Side-chain recognition at a surface of phosphoglycerate mutase

The site on 2,3-bisphosphoglycerate-dependent phosphoglycerate mutase posed a problem of mixed chemistry. Aromatic and aliphatic groups, spread over strands, loops and a C-terminal helix, lay close to charged side chains. A partner had to cover the nonpolar surface without stranding those charges away from water.

Target sequence: MKRIVLIRHGESLWNKENRFTGWTDVDLSEKGIEEAKKAGELMKKEGFQFTKAYTSYLKRAVKTLNGVLDVMDLDWIPVEKTWRLNEKHYGMLQGLNKAETAEKYGDEQVLIWRRSYDVPPTPMEKEDPRSPFMDPRYKGVCEKDLPLTEALCDTVNRILPYWNETIFPTLKEHDEVLVAAHGNSLRGIIKVLKNISDEDIISLNLPTAVPYVFEFDDNLRLVKDYFLGDPEEIKKLMEAVANQGKKK

Starting binder, a helical miniprotein of 94 residues: DWKEGMRQIFLLLAGVDEENADAFDENYEEFARAARGASDDEALRLLREFLVKSAREAYDDPDEGEGAEFLVKKLFEALSDDEREFIRAFLRSQ

Backbone model:
């Protein structure tokens, strides 16, 4: 049996403020740090033994991964960082909150961006100080691949080659692999694994820092997928409620 | 008490923590009345819909919003037949 675990980064400072984050390198909140620790404790308790991990170039995902690995005593495993796992680039929306965006662009336009698979936000200028073209971390990336905005389809399309060529084949040499990334970037992975349509992926997201497990057989066929933690807690609570009723 | 215990179970099924439970708490009694009058299969469907609505109202993420329907679906799939029957019995007693 082979397993890949997906984990969306913990709460960021801009999640807390309702701001579009994208490729802006915003840090985890205190709650986000604790979420990563809790996820690592849960996966350790469940007996996961990761031997390879992947993450983006953005610190909120990197720090979520580091917090998990630290709690699991797995700091030693190989980690690959890639821009291809970065969040969807939100162009000129980056840094705006929902209200500011609606005021600037109108409610109708914001709804189109939120509900479209293939309509990107207004692009930022290449010379913008926030542009990936101005950031040394992306110097080794071909200029044609650096976004100034992305629709969800663009994010999916840049992730798929890395998934197909690097992450998924890791299961040939590793039994358990961890991927720490972002809401939209993980939707792209789930879309491929679950054969989800362009329309259905729009309403699908992962909660922050909850491990999502994919299990594969020895032929690397998907067997099942599930969230970790909550089903066992629900079982314990139901047993407790049932026992209270019997005593009374 | 057992009513609070079931509330905690439902919040977990919705992926909603205590500090974000206002929508759940405000709308629970209307849902409970509808579910009590429904067949067993309909009551669980109403519960799923109520939980998704509660989660969507609890969290506003401008990047893409909450994946409440996906989360609720996966957590319901993980319930055993005994756990489903326990929930049905509770909903009938409301």
């Amino acid at each position: 049996m082979k397993r890949i675990v997906l984990i969306r980064h913990g709460e960021s400072l801009w999640n807390k403020e309702n701001r579009f984050t994208g490729w802006t390198d915003v840090d985890l909140s205190e709650k986000g740090i604790e979420e990563a620790k809790k996820a690592g404790e849960l996966m350790k308790k469940e007996g996961f033994q990761f031997t390879k991990a992947y993450t983006s170039y953005l610190k909120r995902a990197v720090k979520t991964l580091n917090g998990v690995l630290d709690v699991m005593d797995l700091d030693w495993i190989p980690v690959e960082k890639t821009w291809r796992l970065n969040e969807k680039h939100y162009g000129m929306l980056q840094g705006l909150n929902k209200a500011e965006t609606a005021e600037k662009y109108g409610d109708e336009q914001v709804l189109i961006w939120r509900r479209s698979y293939d309509v990107p936000p207004t692009p930022m200028e290449k010379e913008d100080p926030r542009s990936p073209f101005m950031d040394p971390r992306y110097k080794g990336v071909c200029e044609k691949d650096l976004p100034l905005t992305e629709a969800l389809c663009d994010t999916v399309n840049r992730i798929l080659p890395y998934w197909n060529e690097t992450i998924f084949p890791t299961l040939k040499e590793h039994d358990e692999v961890l991927v720490a990334a972002h809401g939209n970037s993980l939707r792209g992975i789930i879309k491929v694994l679950k054969n989800i349509s362009d329309e259905d992926i729009i309403s699908l997201n992962l909660p922050t820092a909850v491990p999502y497990v994919f299990e594969f057989d020895d032929n690397l066929r998907l067997v099942k997928d599930y969230f970790l933690g909550d089903p066992e807690e629900i079982k314990k609570l139901m047993e407790a409620v049932a026992n209270q009723g019997k005593k009374k | 008490d057992w009513k609070e215990g079931m509330r905690q179970i439902f919040l977990l099924l919705a992926g909603v923590d205590e500090e974000n439970a206002d929508a759940f708490d405000e709308n629970y009694e209307e849902f409970a009345r509808a579910a009590r009058g429904a067949s067993d299969d309909e009551a669980l469907r109403l519960l799923r819909e109520f939980l998704v609505k509660s989660a969507r109202e609890a969290y506003d993420d401008p990047d893409e919003g909450e994946g409440a329907e996906f989360l609720v679906k996966k957590l319901f799939e993980a319930l055993s037949d005994d756990e489903r029957e326990f929930i049905r019995a509770f909903l009938r007693s409301q």

All structures and binding effects described here came from computation, not experiment. Each candidate was compared with the parent, the best design up to that point. Substitutions always refer to the binder, whose first and fourth helices made most of the contacts.

1. The first candidate combined D60E, G67Q, F70L and E83D. Loop residue Asp60 had formed a salt bridge with target Lys98. In the fourth helix, Gly67 had grazed target residues 203–205, Phe70 had rested on target Leu204, Tyr212 and Phe227, and Glu83 on target Met238. The candidate ranked far lower and yielded no reliable pose. Lost aromatic surface or crowding at position 67 may have contributed, but neither was tested alone.

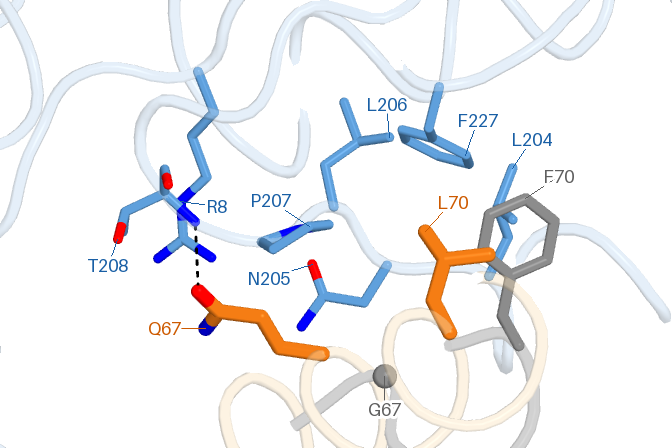
G67Q and F70L near target Leu204, Asn205 and Phe227, with old side chains gray, new ones orange and target residues blue. Here and below, any dashes link polar atoms that lie close in one sampled model; a bond that most other predictions lack is treated as absent in the text.

2. L12S and K74L altered the first and fourth helices, respectively. Leu12 had touched target Glu233 and Ile234. Lys74, though near target Lys194, had lain along target Tyr212 and Phe227 and bonded to both the carboxylate and backbone of target Asp225. The pair was predicted to destabilize the complex, and placement became uncertain. Serine offers little nonpolar surface and leucine cannot form a salt bridge, so either could have been responsible.

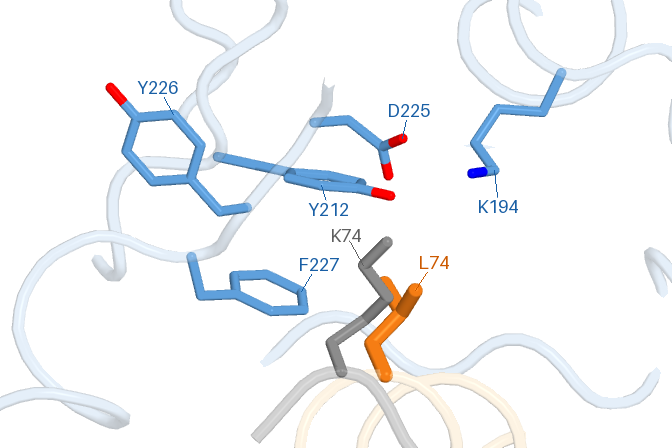
K74L beside target Lys194, Tyr212, Asp225 and Phe227.

3. Q8N, E66Q, A78I and F86E came together. Gln8 and Glu66 had only brushed target Leu237 and Ser203, respectively; Ala78 had met target Pro231, and Phe86 had covered target Val241 and Ala242. A much weaker binder was expected, and no dependable pose emerged. Putting a carboxylate where a ring had covered nonpolar groups was one plausible cause.

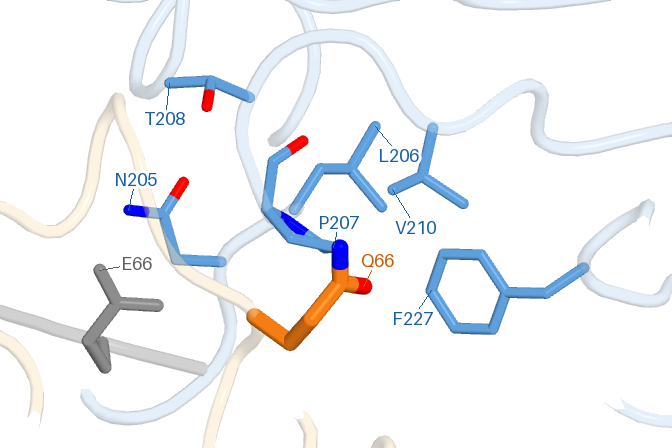
E66Q, with the variant laid onto the parent's pose, near target Asn205, Leu206 and Pro207.

4. P62E and G67D introduced acids early in the fourth helix, where Pro62 had contacted target Asn18, Arg19 and Phe20, and Gly67 had skirted the target's 203–205 loop. This candidate ranked lower, with its position unresolved. Aspartate so near the loop might have been costly to desolvate, although the two effects could not be separated.

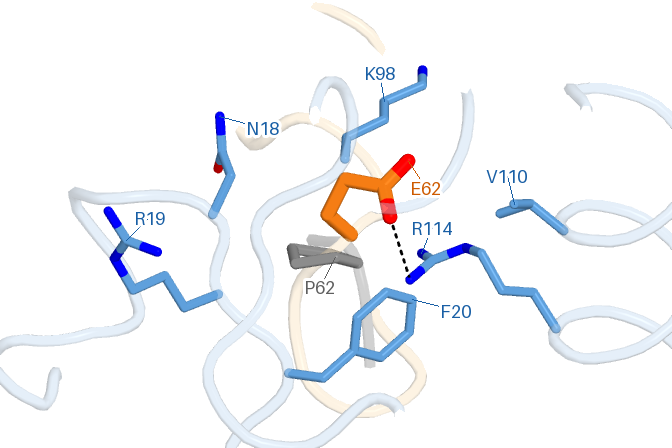
P62E amid target Asn18, Arg19, Phe20, Lys98 and Arg114.

5. G67A and L75V changed the same glycine and a fourth-helix leucine that had leaned on target Pro231. The modelled interface improved, and the candidate became the parent. Ala67 fitted against target Asn205, Leu206 and Pro207, while Val75 made no persistent contact. The binder also shifted: Pro62 and Asp63 reached target Arg114, and the salt bridges from Asp17 to target Lys31 and Asp60 to target Lys98 disappeared. Alanine's methyl group probably filled a small space and steadied the helix, though valine may have helped the repositioning.

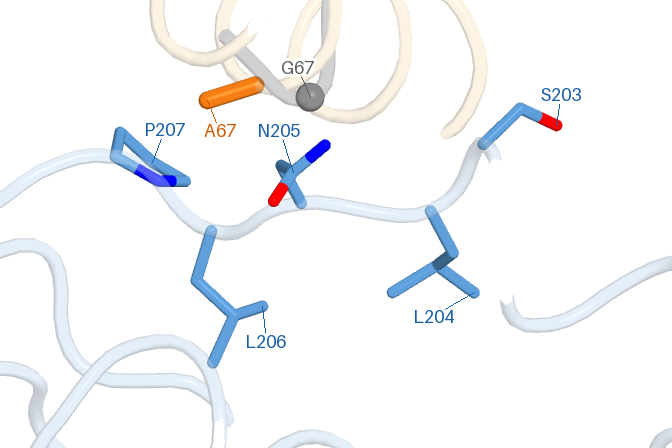
G67A against the target loop from Ser203 to Pro207.

6. The next substitutions were W2T, A67H, K74F and S93D. Trp2, in the first helix, had touched target Val241, Ala67 the 205–207 loop, and Lys74 target Asp225 and Phe227; Ser93 had no lasting partner. The ranking fell steeply, and no credible pose was found. Likely liabilities included the lost indole, a bulky ring at the loop and removal of the charge facing Asp225.

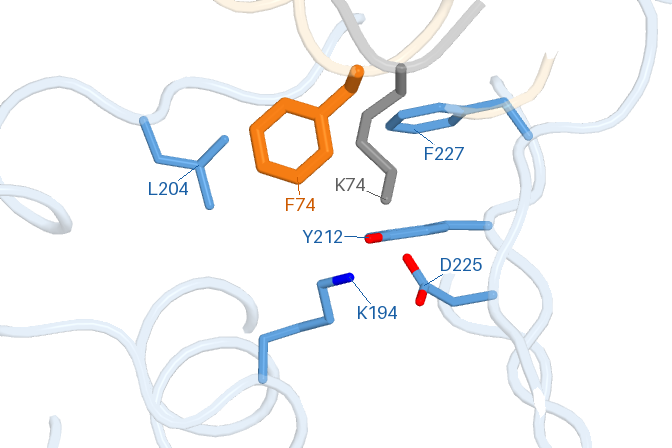
K74F near target Lys194, Tyr212, Asp225 and Phe227.

7. P62E was tried alone, replacing a proline that now lay against target Arg114. It was predicted to stabilize the complex and was carried forward. Glu62 preserved that contact and added a salt bridge, the likely source of the gain. Its earlier appearance in candidate 4 had involved both a different starting pose and G67D.

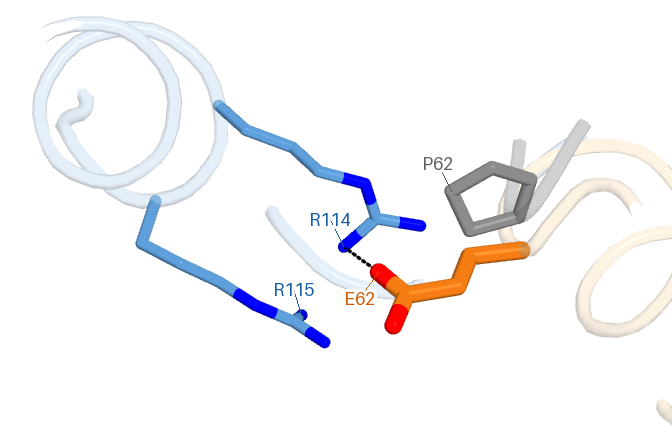
P62E beside target Arg114 and Arg115.

8. M6L and L13M in the first helix accompanied L71I and E83F in the fourth. The original residues had contacted target Val241, Ile234 (faintly), Phe227 and Met238, respectively. The candidate ranked higher, and all four were retained. Ile71 reached target Val210 as well as Phe227, and Phe83 lay on Met238, whereas Leu6 lost steady contact and Met13 remained marginal. Trp2 gained target Ala242 and Leu79 gained target Ile234 and Lys235, although Trp2's backbone hydrogen bond to target Gln244 and Ile87's contact with Met238 lapsed. Better nonpolar coverage plausibly explained the combined gain.

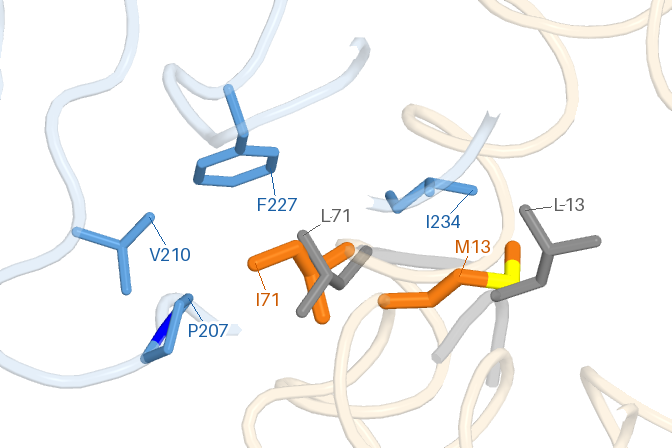
L71I and L13M with target Pro207, Val210, Phe227 and Ile234.

9. L12I, E62N, D82N and F83L followed. Leu12 had adjoined target Glu233 and Ile234, Glu62 had paired with target Arg114, Asp82 had touched target Lys235 and Met238, and Phe83 had shared Met238. The modelled interface deteriorated. Ile12 and Leu83 kept their partners, but Asn82 retained only Lys235 and Asn62 scarcely reached Arg114. Glu66 also lost salt bridges to target Arg114 and Arg115, and Ile71 left target Val210. Weakened charge pairing was a reasonable suspect, consistent with candidate 7.

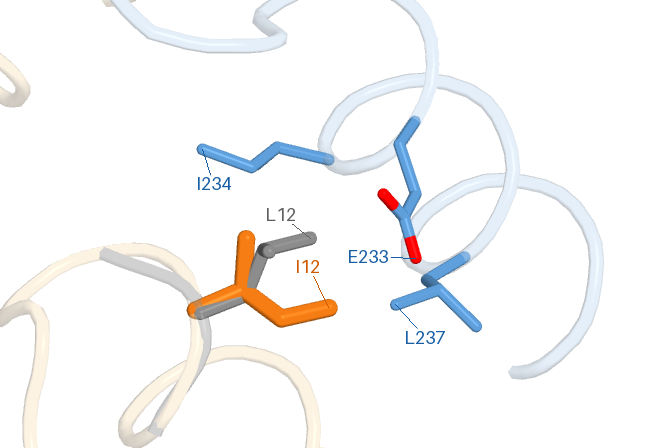
L12I next to target Glu233, Ile234 and Leu237.

10. V75Q replaced a valine in only glancing contact with target Ile234. The result was expected to be a weaker binder, even though Gln75 formed a hydrogen bond to target Asp230. That bond perhaps failed to repay the cost of dehydrating and ordering a flexible amide.

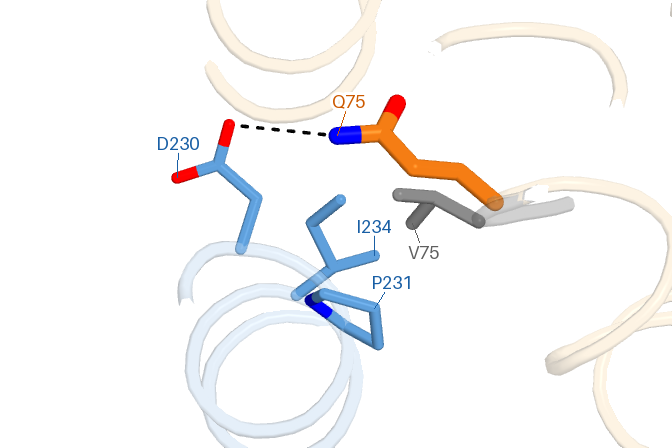
V75Q near target Asp230, Pro231 and Ile234.

11. I71L and F83E restored two starting residues. Ile71 had spanned target Val210 and Phe227, and Phe83 had covered target Met238. The double reversion ranked lower. Leu71 traded Val210 for target Pro207, Glu83 found no steady partner, and the contacts that Trp2 and Leu79 had gained in candidate 8 vanished. Despite new contacts from Lys74 and Phe86, the result suggested that Ile71, Phe83 or both underlay that earlier gain.

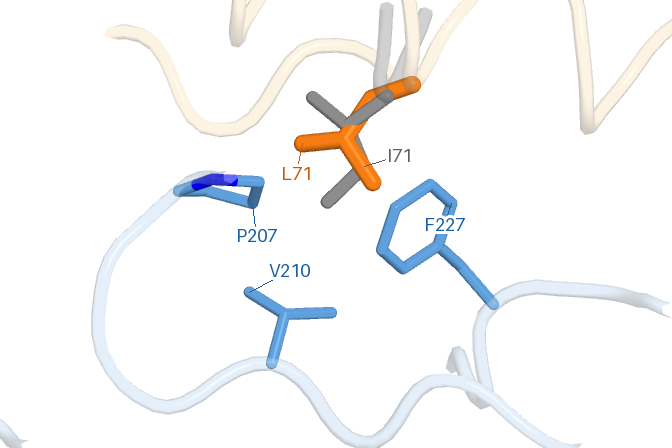
I71L among target Pro207, Val210 and Phe227.

12. R92E reversed a charge near the end of the fourth helix, where Arg92 had no consistent target contact. The ranking was essentially unchanged, and the parent was kept. Glu92 likewise stayed clear of the target, which probably explained the indifference; a new contact between Trp2 and target Gly245 brought no evident benefit.

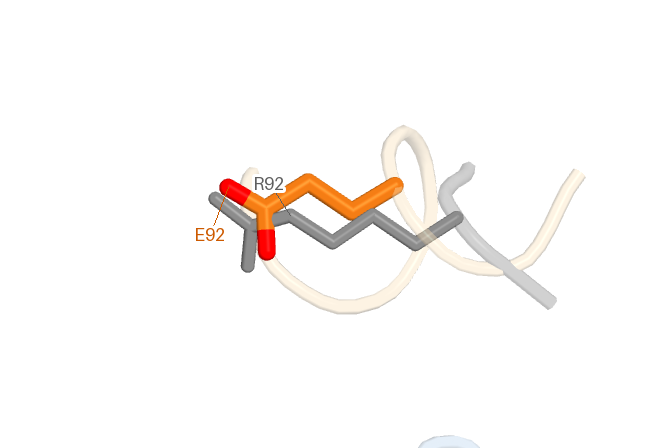
R92E, with no target residue close enough to be drawn.

13. D1N, A67V, F70M and L79P were combined. The backbone of Asp1 had hydrogen-bonded to target Gln244, and Ala67 had met the 205–207 loop. Phe70 had contacted target Leu204, Leu206, Tyr212 and Phe227, and Leu79 target Ile234 and Lys235. The modelled interface deteriorated sharply. Val67 kept the loop contacts, but Asn1 lost the hydrogen bond, Met70 lost Leu206 and Pro79 disengaged. Glu77 and Asp82 also approached like charges, target Asp225 and Glu239. Proline, which lacks a backbone NH, may have distorted the main binding helix, though its share was unknown.

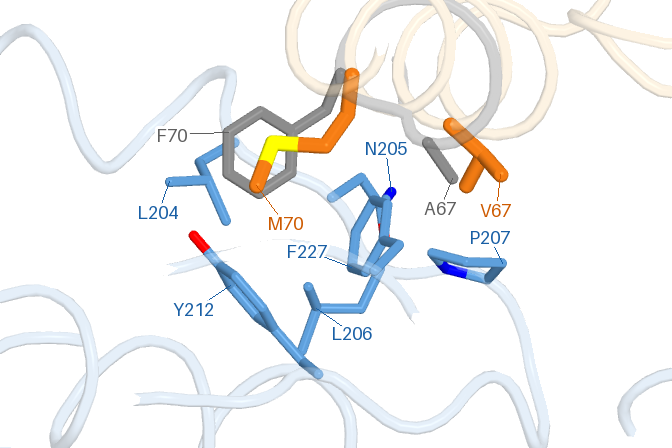
F70M and A67V beside target Leu204 through Pro207, Tyr212 and Phe227.

14. F83Y and A89F enlarged fourth-helix residues that had rested on target Met238 and Ala242, respectively. Together they were predicted to destabilize the complex. Both kept their partners, while Glu66 lost its salt bridge to target Arg115 and Asp82 lost Met238. The added bulk may have nudged the helix, but the contacts gave no clear explanation.

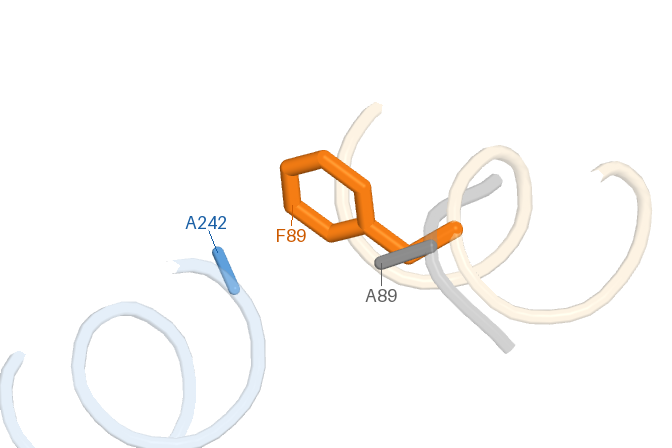
A89F facing target Ala242.

15. D1L, L79Q, F83M and F86H all faced the target's C-terminal region. Asp1 had bonded to Gln244, Leu79 had touched Ile234 and Lys235, Phe83 had covered Met238, and Phe86 both Met238 and Val241. The candidate ranked much lower. Leu1 disengaged, Gln79 moved to Met238, Met83 spread across Lys235, Met238 and target Glu239, and His86 met only Glu239. Phe90 picked up Val241, but Trp2 lost it and target Ala242, and Ile71 lost target Val210. More polar side chains had probably disorganized the nonpolar cluster.

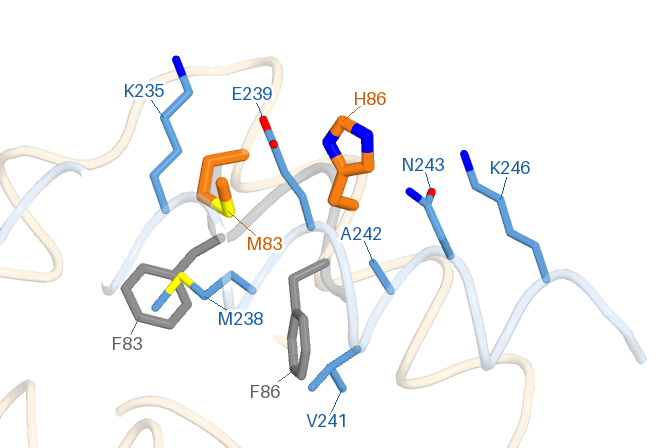
F86H and F83M near target Lys235, Met238, Glu239 and Val241.

Candidate 8 was the best overall. It carried M6L, L13M, P62E, G67A, L71I, L75V and E83F, ranked far higher than the starting design, and had a confidently predicted interface.

Final binder: DWKEGLRQIFLLMAGVDEENADAFDENYEEFARAARGASDDEALRLLREFLVKSAREAYDDEDEGEAAEFIVKKVFEALSDDFREFIRAFLRSQ

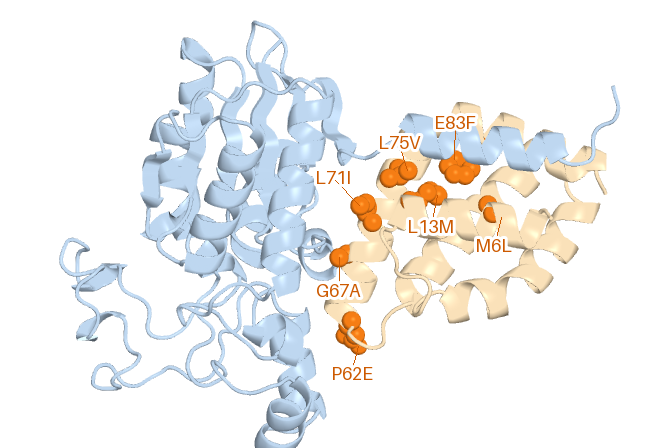
The final complex, with the target pale blue, the binder pale orange and side chains that differ from the start as orange spheres.

The predictions favored a nonpolar face flanked by matched charges. At its center, the binder's small Ala67 fitted the target's 205–207 loop, aromatic Phe70 covered target Leu204, Leu206, Tyr212 and Phe227, and branched Ile71 reached target Val210. The target's C-terminal helix, from Ile234 to Ala242, was best served by hydrophobic binder residues: Trp2, Ile9, Leu12, Leu79, Phe83 and Phe86. Binder acids at 61, 62, 63 and 66 complemented target Lys98, Arg114 and Arg115, while Lys74 paired with target Asp225.

The same predictions argued against glutamine at 75 and, less firmly because these substitutions came in groups, against residues larger than alanine at 67, loss of charge at 62 or 74, proline at 79, polar residues at 79, 83 or 86, and combined extra bulk at 83 and 89.